The target was a VCBS repeat-containing protein from the Telluria group of bacteria, possibly a single domain of it. The site was a patch of strands and loops where exposed hydrophobic side chains lay among glutamates and arginines.

Target sequence: MHFPVIGALRIMDKRGEHLLVLTRNADLSPSRPKSPRIEHIDLVAYYYDRREGGWTTTWTIRDSVDCPGLDAAADFFTAAVSFTDLNGDGRAEVTVPYRLFCGGGIEPSTVKVILRDGATKLAIRGESTVRLPGEEPFGGEHRYDKALLQPANATFKRHLDQIWLKVSVDTRR

The binder was a nanobody of 114 residues, which started as: QVQLVESGGGLVQAGGSLRLSCAASGSITDFFYQGWYRQAPGKQRELVAAISSNGKTKYADSVKGRFTLSRDNAKNTVYLQMNSLKPEDTAVYYCNVNGDRNYWGQGTQVTVSS

Modelled complex:
Amino acid sequence: MHFPVIGALRIMDKRGEHLLVLTRNADLSPSRPKSPRIEHIDLVAYYYDRREGGWTTTWTIRDSVDCPGLDAAADFFTAAVSFTDLNGDGRAEVTVPYRLFCGGGIEPSTVKVILRDGATKLAIRGESTVRLPGEEPFGGEHRYDKALLQPANATFKRHLDQIWLKVSVDTRR
Amino acid sequence: QVQLVESGGGLVQAGGSLRLSCAASGSITDFFYQGWYRQAPGKQRELVAAISSNGKTKYADSVKGRFTLSRDNAKNTVYLQMNSLKPEDTAVYYCNVNGDRNYWGQGTQVTVSS
């Protein structure tokens, strides 16, 4: 059963027609005696190839947050989703940035920028930089998957760095 | 698999001090910050103090100047030194590690009597 759809993007490349479906499901339990409230959110991105007779799942991106006693949030940065052909082979690379949050409102979010090129998965993984008026920024640490640091992947790394910059700063008023 | 174990809680009179420890029982890789939360009965859990992997700290306004968070990387342990304790500090204190995965301890009770 599909989680609620929050976005769908259809693209064409030299391999044909594809569909990216973004889903989010929030599961909230009310507080009970001796049982603290737990918020849980799932994010799933599905990537489909159009085949004769329908759609075939090529890959998924799946993540979640469990948040006992705090407020949860999770979202795709849908406006920063990209479809590119950085290596010129006609197959779209799909980049999906998203965040997970569990906190009281001032903590960094976990931020991941995931690139898929067929079976290949490359990511930046880190935390948002939180900027509050009159305070030094907090957070902002991130790391690259090892493969992303290889010279052969330098063009992919530059693309992911640009997307990271778009999505990783959280300026609060 | 990482498990977090808090210790150092207990009963103390107002004005007293306690030192909480949070030891990890496995490898923590790719963490971004560690910290302490607390939850009083009937209230929402709140952040008390956090330390990022680069050593920067952040404290709740209610504890600034009284609590000090530190990390011993060699022992995989975070400490919360709590001074000038008040009855309002009474809560269950939870250790948290935030990284690629999010880990929580079981909690340790701190009770501050007047």
């Amino acid at each position: 059963m599909h989680f609620p759809v929050i976005g769908a993007l259809r693209i064409m490349d030299k391999r044909g027609e594809h569909l990216l479906v973004l889903t989010r499901n929030a599961d909230l339990s009310p507080s009970r005696p001796k049982s603290p409230r737990i918020e849980h959110i799932d994010l799933v991105a599905y990537y489909y190839d159009r085949r004769e007779g329908g759609w075939t799942t090529t890959w998924t991106i799946r993540d979640s947050v469990d948040c006992p006693g705090l407020d949860a949030a999770a979202d795709f940065f849908t406006a920063a989703v990209s479809f590119t052909d950085l290596n010129g082979d006609g197959r779209a690379e799909v980049t999906v940035p998203y965040r997970l949050f569990c906190g009281g409102g001032i903590e960094p979010s976990t931020v991941k920028v995931i690139l898929r090129d067929g079976a290949t998965k490359l990511a930046i993984r880190g935390e948002s930089t939180v900027r509050l008026p009159g305070e030094e920024p907090f957070g902002g640490e991130h790391r690259y998957d090892k493969a992303l640091l290889q010279p052969a992947n330098a063009t992919f790394k530059r693309h992911l760095d640009q997307i990271w910059l778009k999505v990783s700063v959280d300026t609060r008023r | 698999q990482v498990q977090l174990v808090e210790s150092g809680g207990g009963l103390v009179q107002a004005g007293g001090s306690l030192r909480l420890s949070c030891a990890a029982s496995g490898s923590i890789t790719d963490f971004f910050y560690q910290g302490w939360y607390r939850q009083a009965p009937g209230k929402q859990r709140e952040l008390v103090a956090a330390i990022s992997s680069n050593g920067k700290t952040k404290y709740a306004d209610s504890v600034k100047g009284r609590f000090t968070l530190s990390r011993d990387n060699a022992k995989n342990t975070v400490y919360l030194q709590m001074n000038s304790l008040k009855p309002e500090d009474t809560a269950v204190y939870y250790c948290n590690v935030n990284g690629d995965r999010n880990y929580w301890g079981q909690g340790t009770q701190v009770t501050v009597s007047s």

Residues are numbered sequentially along each chain, without an antibody numbering scheme. All structures and effects on binding here came from a prediction model, not from laboratory tests. Each trial edited the best nanobody so far, called the template, and was compared with it.

The first trial put tyrosines in place of Phe31, Asn54 and Lys56, and the model judged the result much less likely to bind. Phe31 had made a backbone hydrogen bond to the target's Arg143, Asn54 had hydrogen-bonded to its Glu141, and Lys56 had rested on its Phe138. No reliable pose emerged, so the harm could not be located.

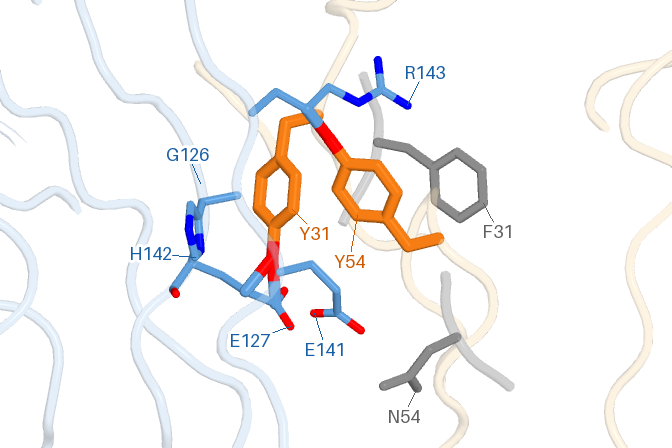
Tyrosines in place of Phe31 and Asn54 near the target's Glu141 and Arg143, with old side chains gray, new ones orange and target residues blue. In every panel, a dashed line is a polar contact in that particular model; the discussion ignores those that don't recur across predictions.

With arginine in place of Lys58 and tyrosine in place of Asn98, predicted binding became far less likely. Lys58, in CDR2, had lain against the target's Ile106 and Phe138 and formed a salt bridge with its Glu135, while Asn98 only grazed the target. Arginine preserved the charge, yet the model could not place this variant with confidence.

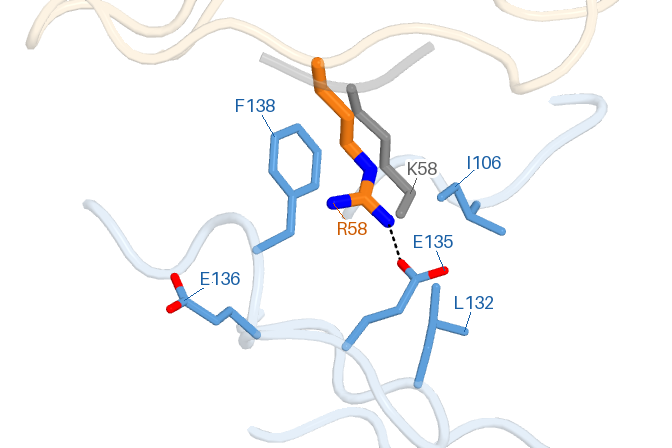
Arginine in place of Lys58, with the target's Ile106, Glu135 and Phe138.

Arginine in place of Tyr33, alone, made the nanobody more likely to bind by the model. The tyrosine, in CDR1, had packed on the target's Pro108. Arginine kept that contact, reached Phe138 and formed a salt bridge with Glu127. Its long stem and charged tip probably suited a spot where nonpolar surface adjoined an acid. This design became the template.

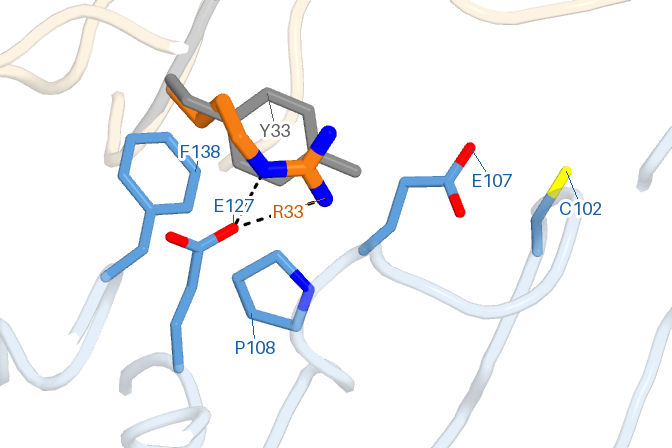
Arginine in place of Tyr33, with the target's Pro108, Glu127 and Phe138.

Trial 4 put tyrosine back in place of Arg33 and arginine in place of Ser53, and the modelled likelihood of binding fell sharply. Tyrosine touched the target's Glu107 and Pro108 but could not supply the salt bridge to Glu127. Ser53 had hydrogen-bonded to the target's Arg143, whereas its replacement merely brushed Glu141.

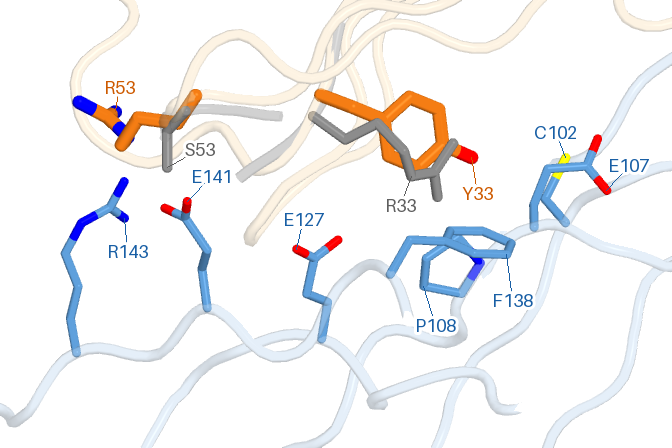
Tyrosine in place of Arg33 and arginine in place of Ser53, with the target's Pro108, Glu127, Glu141 and Arg143.

Next came tyrosine in place of Arg33, phenylalanine in place of Lys56 and asparagine in place of Asp100, a combination the model found much less likely to bind. No dependable pose was found. The edits removed the charges behind salt bridges from Arg33 to the target's Glu127 and from Asp100 to its Lys112 and Arg125, a plausible cause.

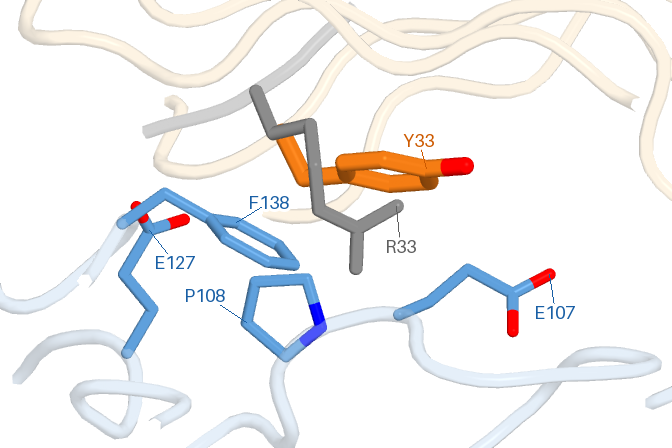
Tyrosine in place of Arg33, with the target's Glu107, Pro108 and Glu127.

Leucine in place of Lys58, lysine in place of Asn98 and histidine in place of Asn102 together raised the predicted likelihood of binding. Leucine gave up the salt bridge to the target's Glu135 but packed on Ile106, Glu107 and Phe138, a largely hydrophobic patch. In CDR3, Lys98 kept the asparagine's hydrogen bond to the target's Thr110 and added a second salt bridge to Glu127. His102 packed on the target's Cys102 and hydrogen-bonded to its backbone, where asparagine had hardly reached. Any of these could have helped, and all were carried forward.

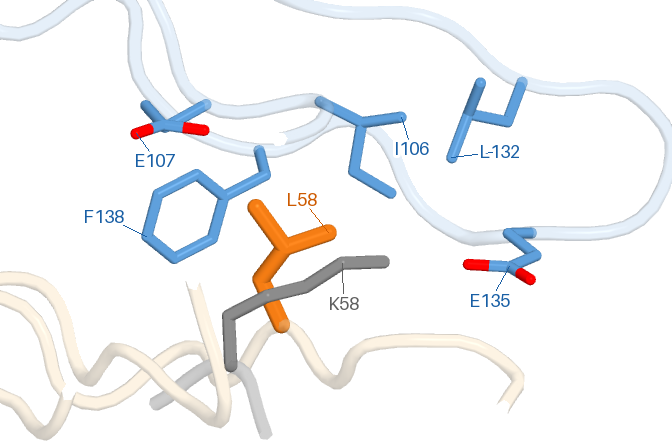
Leucine in place of Lys58, with the target's Ile106, Glu107, Glu135 and Phe138.

In trial 7, aspartate in place of Gly99 and tyrosine in place of Asp100 gave a design more likely to bind, by the model. Asp100 had lost its salt bridges in the current template and only skimmed the target's Thr110. Tyrosine lay against Thr110 and Arg125 and hydrogen-bonded to the Arg125 backbone. Asp99 made only faint contacts where glycine had no steady ones, so the tyrosine seemed the likelier contributor. Both joined the template.

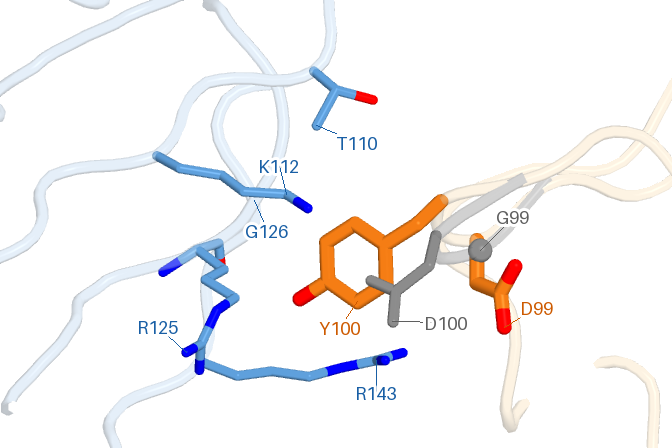
Aspartate in place of Gly99 and tyrosine in place of Asp100, with the target's Thr110, Lys112 and Arg125.

Isoleucines in place of Phe31, Ala50 and His102 left the nanobody far less likely to bind in the prediction. Position 31 stayed marginal and position 50 still touched the target's Phe138, but Ile102 could not make histidine's hydrogen bond to the target's Cys102. The binder's Arg33 also lost its contacts with Pro108 and Phe138, perhaps crowded by the larger residue at 50.

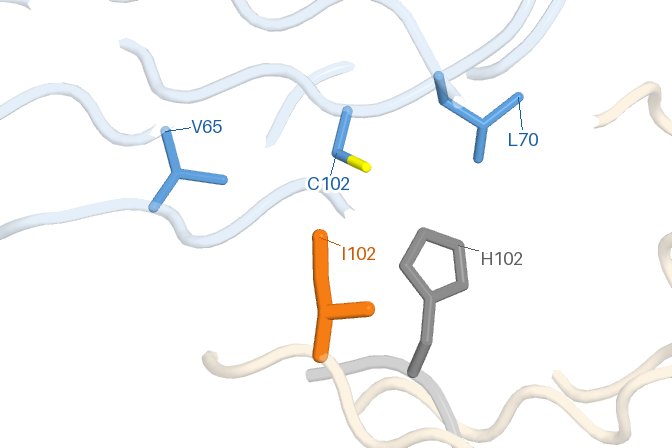
Isoleucine in place of His102, with the target's Leu70 and Cys102.

Valine in place of Thr57 left binding about as likely as before, by the model. These similarly shaped side chains both barely met the target's Phe138, so the hydroxyl apparently mattered little. The template stayed as it was.

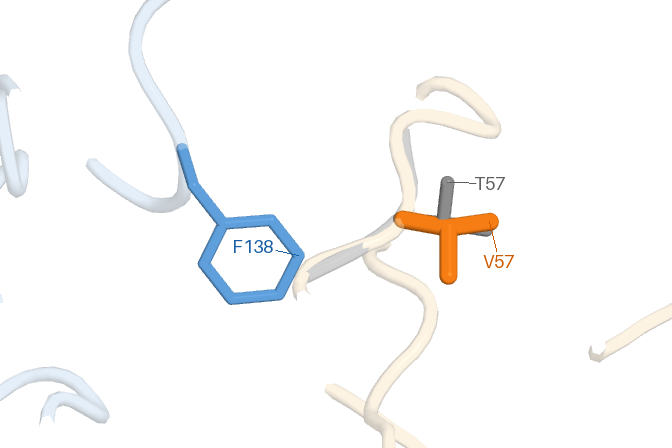
Valine in place of Thr57, with the target's Phe138.

With tyrosine in place of His102, the model rated the nanobody less likely to bind. Tyrosine kept both the packing on the target's Cys102 and the hydrogen bond to its backbone, and only small changes appeared elsewhere. The contacts did not explain the drop.

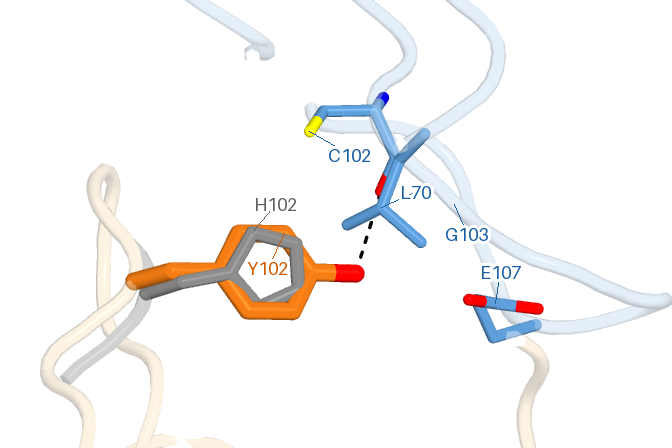
Tyrosine in place of His102, with the target's Leu70, Cys102 and Glu107.

Trial 11 combined arginine in place of Ser53, isoleucine in place of Leu58 and asparagine in place of Tyr100, and predicted binding became less likely. Arg53 turned serine's hydrogen bond with the target's Glu141 into a salt bridge, but brought positive charge close to its Arg143. Ile58 kept leucine's contacts and added the target's Leu132. Asn100 lost the tyrosine's hold on Arg125, which may have outweighed those gains.

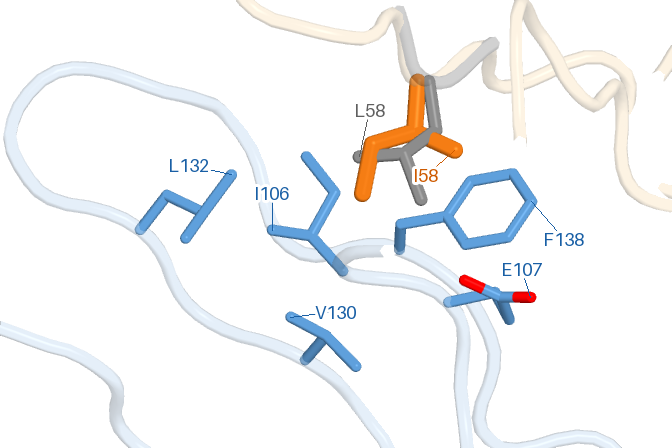
Isoleucine in place of Leu58, with the target's Ile106, Leu132 and Phe138.

The model gave a much lower chance of binding to isoleucines in place of Ser52 and Lys56 with tyrosine in place of Leu58. Ile56 forfeited the salt bridge that lysine now made with the target's Glu136. Ile52 and Tyr58 still touched the target's Phe138, but the binder's Arg33 and Ala50 no longer did, suggesting that the added bulk disturbed the fit around that ring.

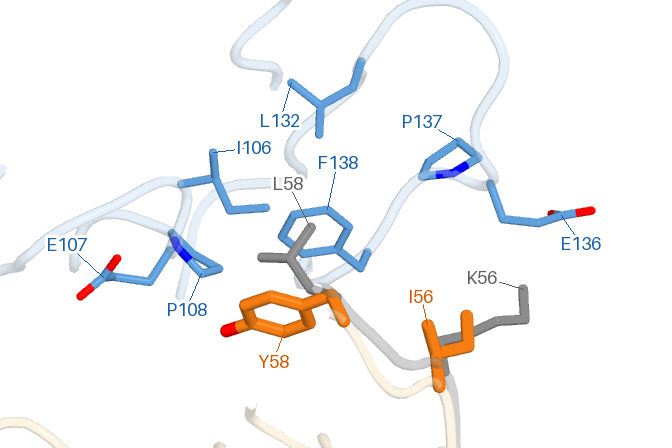
Isoleucine in place of Lys56 and tyrosine in place of Leu58, with the target's Ile106, Glu136 and Phe138.

Isoleucine in place of Phe32, lysine in place of Ser53 and valine in place of Leu58 made binding far less likely, by the model. The flat ring of Phe32 had spanned the target's Gly126, Glu127, Glu141 and Arg143, and isoleucine reached only Glu127. Lys53 lost serine's hydrogen bond to Glu141, while Val58 kept leucine's partners. The binder's Asp30 and Arg33 also lost hydrogen bonds, as if CDR1 had loosened.

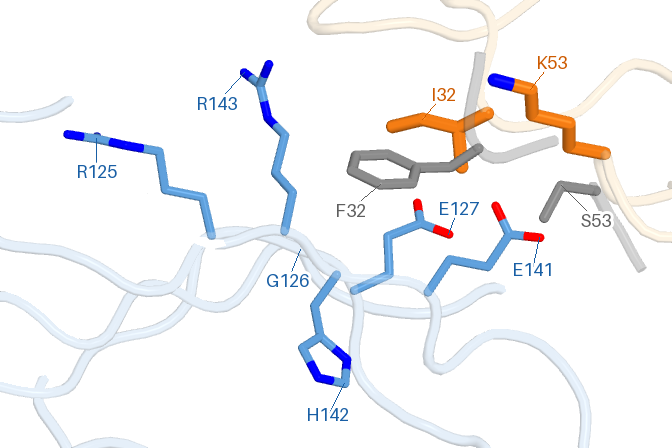
Isoleucine in place of Phe32 and lysine in place of Ser53, with the target's Gly126, Glu127, Glu141 and Arg143.

Tryptophan in place of Tyr59 produced no real change in the predicted likelihood of binding. Both residues only grazed the target's Ile106, so the larger ring presumably had little to engage. The edit was not kept.

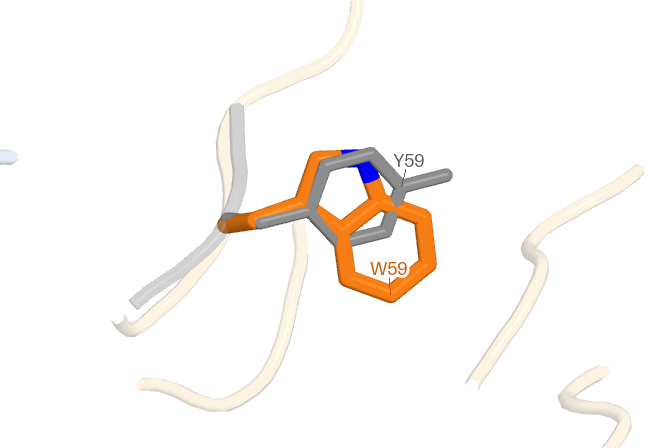
Tryptophan in place of Tyr59, with no target residue close enough to be drawn.

Trial 15 paired isoleucine in place of Phe32 with leucine in place of Tyr100, and was less likely to bind according to the model. Ile32 again touched only the target's Glu127. Leu100 scarcely reached Thr110 and Arg125 and lost the backbone hydrogen bond. Branched hydrophobic side chains seemed unable to cover what the two rings had.

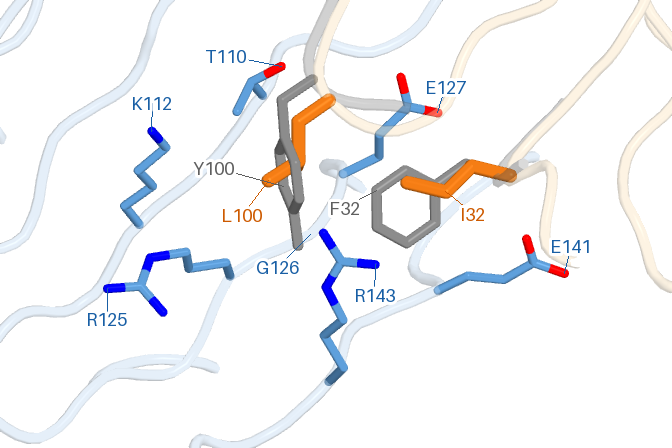
Isoleucine in place of Phe32 and leucine in place of Tyr100, with the target's Thr110, Arg125, Glu127 and Arg143.

Serine in place of Ala50, valine in place of Ile51 and histidine in place of Tyr100 sharply lowered the modelled chance of binding. Positions 50 and 51 lost touch with the target's Phe138, and His100 traded the tyrosine's contacts for a backbone hydrogen bond to the target's Lys112. The whole pose shifted and the binder's Arg33 lost several contacts, so no single edit could be blamed.

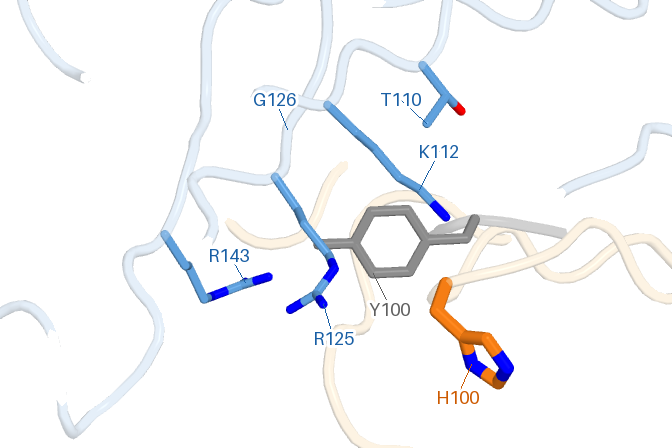
Histidine in place of Tyr100, with the target's Thr110, Lys112 and Arg125.

With phenylalanines in place of Arg33 and Tyr100 and tyrosine in place of Leu58, the design was predicted to be much less likely to bind. Phe33 kept only the target's Phe138, losing the salt bridge to Glu127 and a hydrogen bond to the Pro108 backbone. Phe100 still packed on Thr110 and Arg125 but lacked tyrosine's hydrogen bond, and Tyr58 touched the same residues as leucine. The lost polar contacts were the likeliest cause.

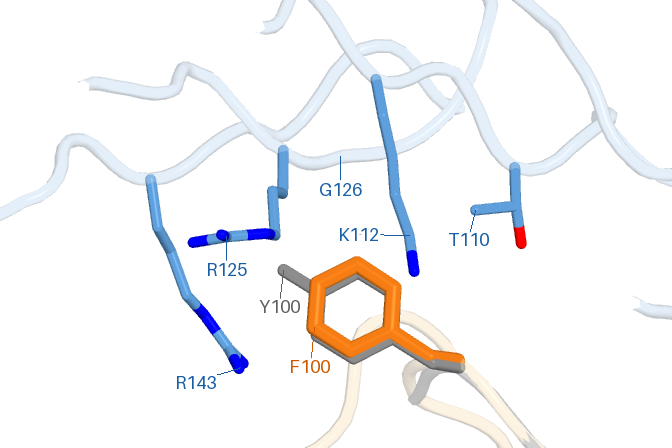
Phenylalanine in place of Tyr100, with the target's Thr110, Arg125 and Gly126.

The best design was therefore the template from trial 7, carrying Arg33, Leu58, Lys98, Asp99, Tyr100 and His102. By the model, it was far more likely to bind than the starting nanobody, and its interface was predicted with confidence.

Final sequence: QVQLVESGGGLVQAGGSLRLSCAASGSITDFFRQGWYRQAPGKQRELVAAISSNGKTLYADSVKGRFTLSRDNAKNTVYLQMNSLKPEDTAVYYCNVKDYRHYWGQGTQVTVSS

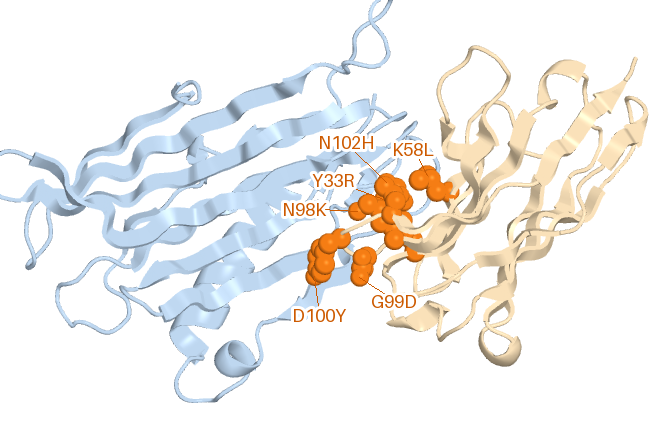
The final complex, with the target pale blue, the binder pale orange and side chains that differ from the start as orange spheres.

The predictions favored positive charge around the target's Glu127, supplied by the binder's Arg33 and Lys98, with Arg33 the only gain shown by a lone edit. They favored rings at three binder positions: Phe32 across the target's Gly126, Glu127, Glu141 and Arg143, Tyr100 against its Thr110 and Arg125, and His102 at its Cys102. Around the target's Ile106 and Phe138, they favored modest side chains, namely the binder's Ala50, Ser52 and Leu58, with Ser53 and Lys56 meeting the nearby glutamates. The binder's framework residues Tyr37, Gln44, Arg45, Leu47 and Trp104 covered the area around the target's Leu70 and Glu107, but were never varied.

The predictions argued against aromatics at binder position 33 and tyrosine at 102. Less firmly, because these edits came in groups, they also disfavored extra bulk around the target's Phe138, long positive side chains at binder position 53, and giving up Phe32 or Tyr100.